# Minibinder design against a bacterial polymerase nucleotidyl transferase domain-containing protein

Target sequence: MPVRSLNSSVLRWPDKGRVDRAIRHWSREQAHKHPHLLRIGYFGSYARGDWGVGSDLDLLVVVESSELPFERRGLGFDTTKLPVPVDLLVYTVEEWGRLKKSPFGRRLARETVWVWERGPSPGRRACA

Starting binder: GPPPPPPAAAERAAARARLRRKLEFLLEMMEEIMEDGDLNPHDLAYLKRMYYRAMRKLERLDSQ

All structures and binding outcomes here are predictions, with no measurements behind them.

## The F70 patch and nearby charged residues

The first variant is Y46Q. In the starting binder, which serves as the initial template, Y46 on helix 2 lies against target F70, E71, L88 and L89 and hydrogen-bonds to the L88 backbone. With Y46Q, the binder is predicted to grip the target worse. No reliable bound arrangement emerges, possibly because a polar amide suits this largely hydrophobic patch poorly.

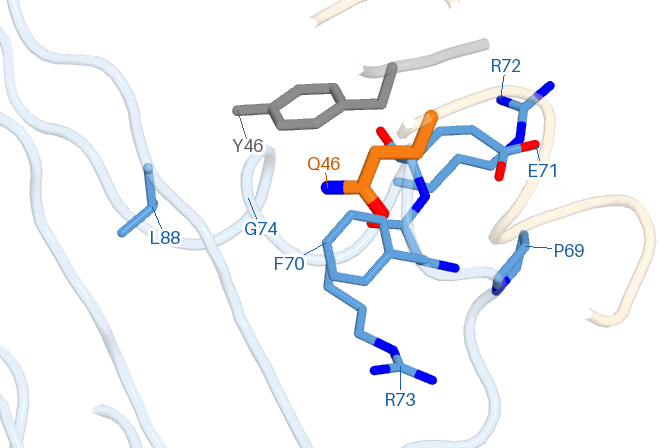
Y46Q overlaid on the template's pose near target F70, E71 and L88, with the old side chain gray, the new one orange and target residues blue. The close-ups each come from a single predicted structure, whose polar contacts are dashed; a bond that most other predictions lack is treated as absent in the text.

R21N replaces a helix 1 arginine that forms a salt bridge with target D50 but also sits near the like charge of target R48. Predicted binding under R21N is impaired, and the complex cannot be placed with confidence. The bridge, which a short neutral asparagine cannot make, probably outweighs any repulsion.

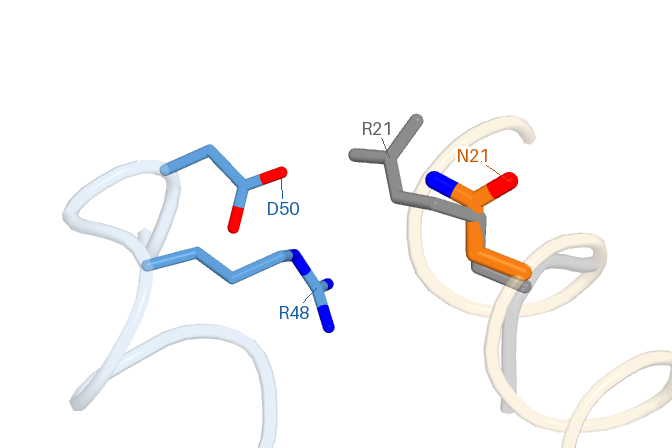
R21N beside target R48 and D50.

D43M changes a helix 2 aspartate that rests on target F70, close to the negative charge of target E71. Modelled engagement of the target intensifies. Methionine keeps the F70 contact and reaches target Y91, while binder R21 settles against target R48. Relief of charge repulsion and added nonpolar contact are both plausible causes. This variant becomes the template.

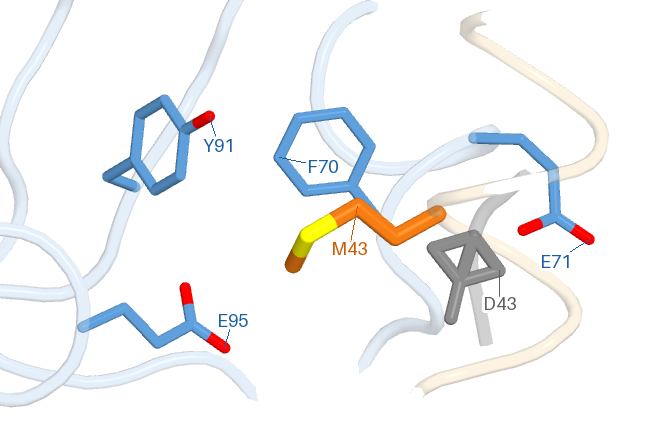
D43M among target F70, E71, Y91 and E95.

M43V shortens the side chain that now spans target F70 and Y91. Adding M43V should make binding weaker. Valine touches only F70, which suggests that reach matters here as well as hydrophobicity. The template keeps M43.

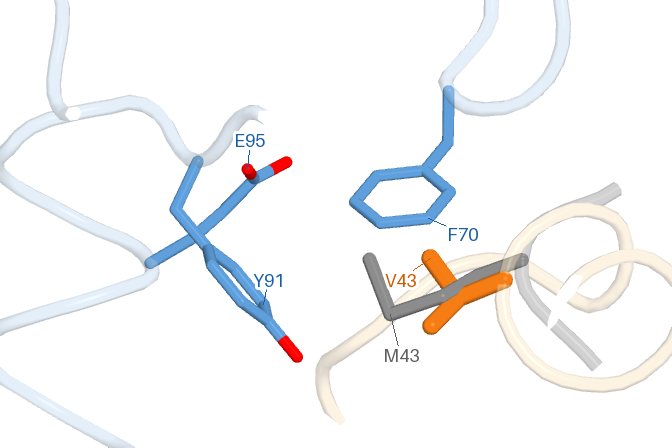
M43V with target F70, Y91 and E95.

## The D50 loop and the aspartate cluster

R18V/E28F/R53W alters three charged binder residues. R18 lies along target S45, D50, W51 and G52, hydrogen-bonding to S55 and the backbones of D50 and V53. E28 touches target F104 and pairs with target R107, and R53 pairs with target D87. What follows in the prediction is severe impairment, with no dependable pose. Nonpolar side chains cannot supply these polar bonds, though the loss cannot be assigned to any one mutation.

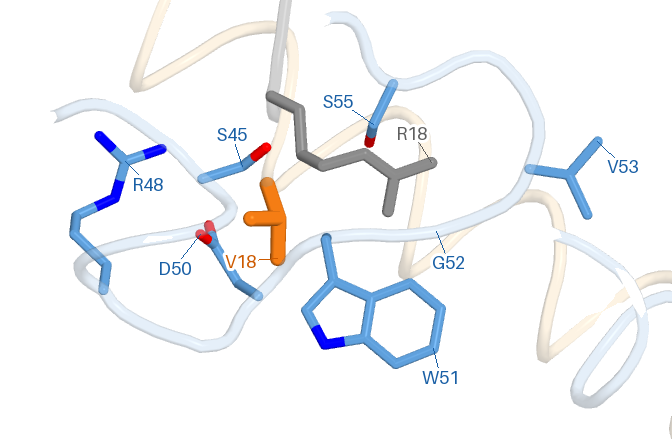
R18V overlaid on the template's pose near target S45, D50, W51, V53 and S55.

K22V replaces a helix 1 lysine that forms salt bridges with target D56, D58 and D87. With K22V, the binder is expected to grip far worse. The model finds no convincing way to seat it. Clustered carboxylates favor a positive partner, and valine would presumably cover them without offsetting their charge.

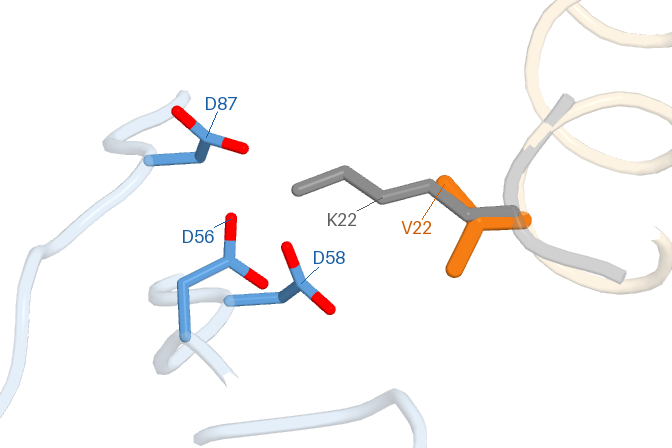
K22V overlaid on the template's pose at target D56, D58 and D87.

## Around L89 and Y91

L47Y enlarges a helix 2 leucine that only grazes target L89 in the template. Computed binding under L47Y is improved. Tyrosine lies against target F70 and L89 and hydrogen-bonds to target Y91, while binder M29 shifts from target L89 to L99. The ring likely fills spare room, with its hydroxyl finding a polar partner. Y47 joins the template.

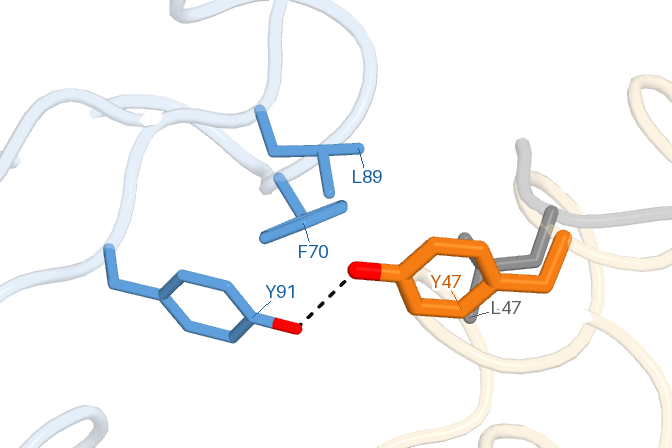
L47Y with target F70, L89 and Y91.

Y46M swaps the tyrosine that contacts target F70, E71 and L89 and bonds to the L88 backbone. Predicted engagement persists about unchanged. Methionine keeps the packing but lacks the hydrogen bond. Taken with Y46Q, this suggests that nonpolar bulk matters more here than that bond. The template retains Y46.

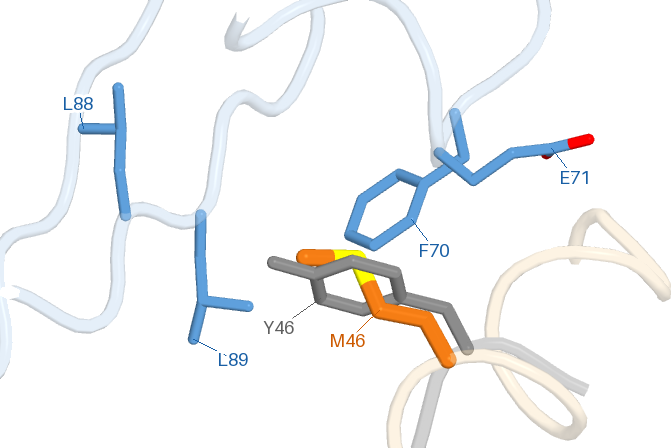
Y46M with target F70, E71, L88 and L89.

## The surfaces facing helix 1 and the connecting loop

In P3R/R18Y/E32Q, binder P3 has no lasting target contact, R18 holds the target's D50–S55 loop, and E32 touches and hydrogen-bonds to target S102. Adding these mutations should make binding weaker. R3 stays free and Q32 keeps the S102 contacts, but Y18 trades arginine's network for contact with target S55 and D56 and a bond to the D56 backbone. Binder K22 loses its bridge to D56, and binder F25 leaves target L108. Position 18 is the likeliest cause, although it is not tested alone.

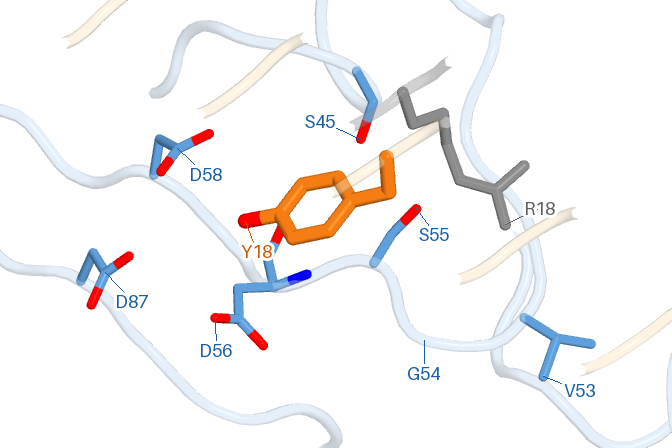
R18Y near target S45, V53, S55 and D56.

The binder is next changed by F25M, at a helix 1 ring that sits against target F43, F104 and L108. The predicted result is enhancement. Methionine keeps F43 and F104 but not L108, and binder M29 loses target L99. These contacts do not explain the gain, though a less bulky side chain may fit more easily. M25 is carried forward.

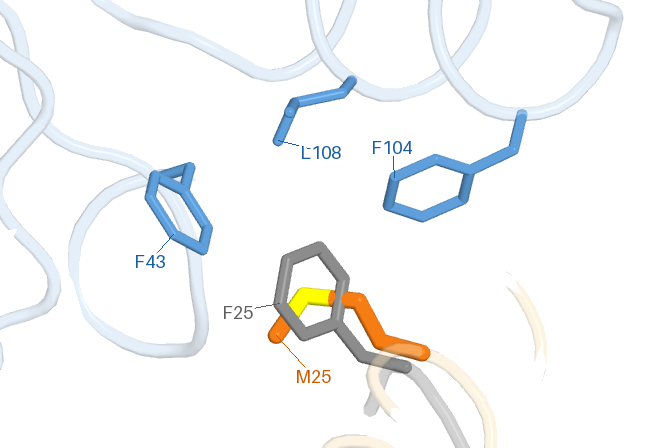
F25M with target F43, F104 and L108.

R12A/A15H/D38N changes two helix 1 residues without stable target contacts, plus a loop aspartate that brushes target R98. With these mutations, the binder is predicted to grip much worse. A12 remains free, H15 meets target G54, N38 rests on R98 with a backbone hydrogen bond, and binder N40 bonds to target E95. Binder R18, however, loses its packing on target S45 and D50. That disturbance or the lost negative charge near R98 may contribute, but the contacts hardly account for so large a drop.

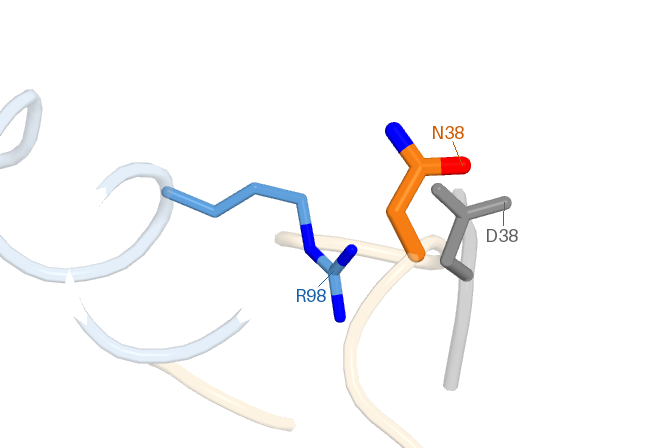
D38N beside target R98.

## The ends of helix 2 and the F104 patch

K57E reverses the charge of a lysine late in helix 2 that pairs with target D56. Modelled binding under K57E is impaired. Glutamate makes no lasting contact, as expected for an acid facing an acid. Binder D38 gains contact with target R98, apparently too little to compensate.

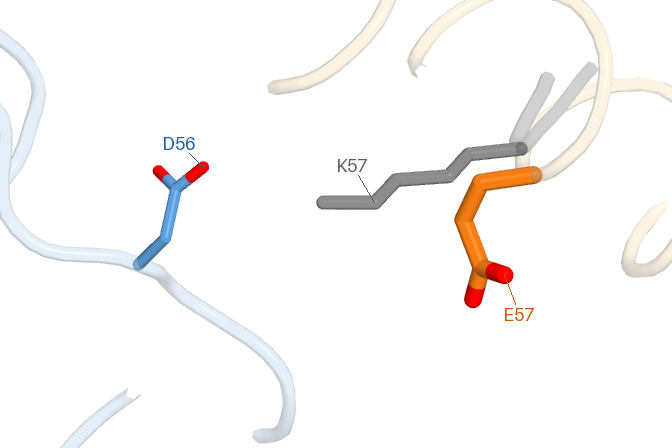
K57E near target D56.

E28I/H42Y/M43Y acts on both helices. Binder E28 contacts target F104 and R107, H42 touches target P69 and hydrogen-bonds to E71, and M43 lies on target F70, Y91 and E95. Predicted engagement wanes sharply, and no trustworthy complex is obtained. Adjacent tyrosines may crowd the F70 region, and isoleucine cannot pair with R107, but these effects are not separated.

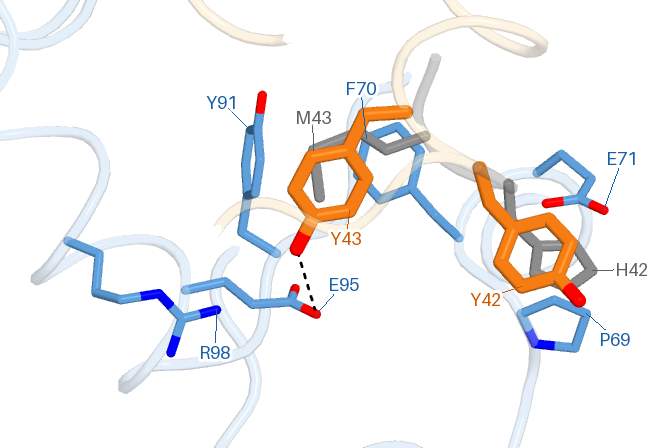
H42Y and M43Y near target P69, F70, E71, Y91 and E95.

In M25T/M29L/H42S, binder M25 starts on target F43 and F104, M29 on F104, and H42 on target P69 and E71, with a hydrogen bond to the latter. Adding these mutations should make binding tighter. T25 only skims F43 and F104, L29 contacts both L99 and F104, and S42 rests on P69 and F70 while bonding to the F70 and E71 backbones. Elsewhere, binder R49 pairs with target E71, Y46 packs against target L88, and R21 against target R48. Smaller side chains may let the helices seat more closely, but no single mutation can be credited. All three enter the template.

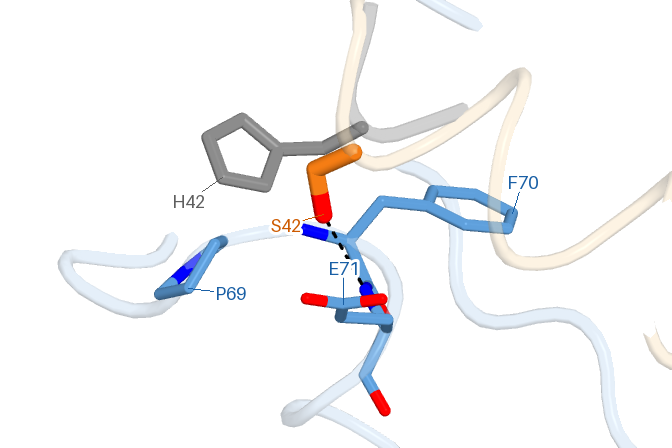
H42S with target P69, F70 and E71.

## The binder's tail and the D87–L89 strand

The binder is changed by P4L, in a proline-rich tail where P4 has no persistent target contact. No net effect on binding is predicted. Leucine also stays unengaged, which likely explains the indifference, although the model drops the contacts of binder E28 with target R107 and binder Y46 with target L88. P4 stays.

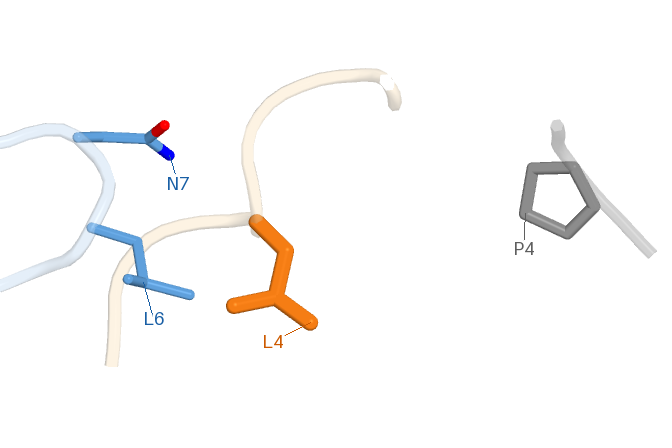
P4L near target L6 and N7, with the earlier binder overlaid on the variant's pose.

M50L replaces a helix 2 methionine lying across target D87 and L89. With M50L, the binder is expected to grip about the same. Leucine contacts only D87, suggesting that the L89 contact adds little from this position. The template keeps M50.

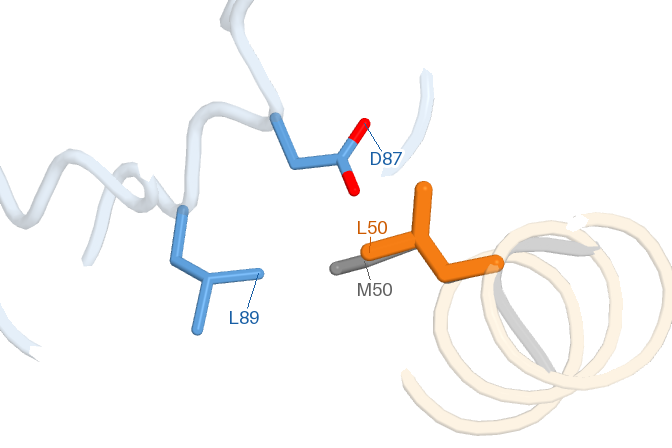
M50L with target D87 and L89.

## What the target wants

The best design carries F25T/M29L/H42S/D43M/L47Y. It is predicted to bind far better than the starting binder, with a confidently modelled interface.

Final sequence: GPPPPPPAAAERAAARARLRRKLETLLELMEEIMEDGDLNPSMLAYYKRMYYRAMRKLERLDSQ

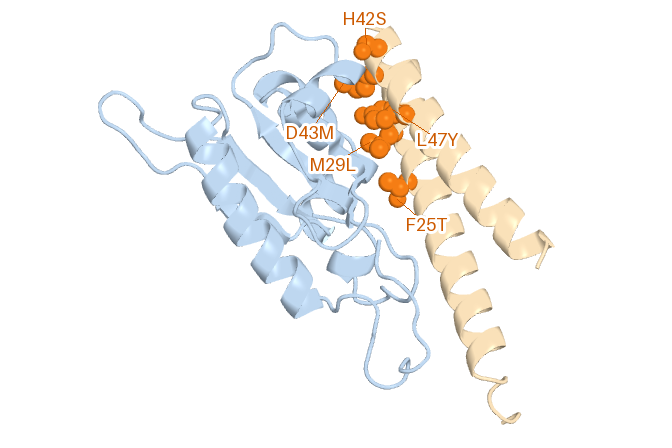
The final complex, with the target pale blue, the binder pale orange and side chains that differ from the start as orange spheres.

The predictions favor positive residues facing the target's acidic loop and strand: binder K22 at D56, D58 and D87, R21 at D50, and K57 at D56. Binder R18 along the D50–S55 loop, R53 at target D87 and E28 at target R107 also look worth keeping, although they are changed only in combinations.

At target F70, L89 and Y91, the models prefer substantial hydrophobic side chains: methionine at binder position 43, tyrosine or methionine at 46, and tyrosine at 47. Position 50 accepts methionine or leucine. Methionine is favored over phenylalanine at 25, and T25, L29 and S42 do better still as a set, with L29 against target L99 and F104 and S42 bonding to the target backbone.

The predictions argue against removing or reversing the positive charges, placing an acid or a short branched residue at 43, and putting a polar amide at 46. Large aromatics at both 42 and 43 are also suspect.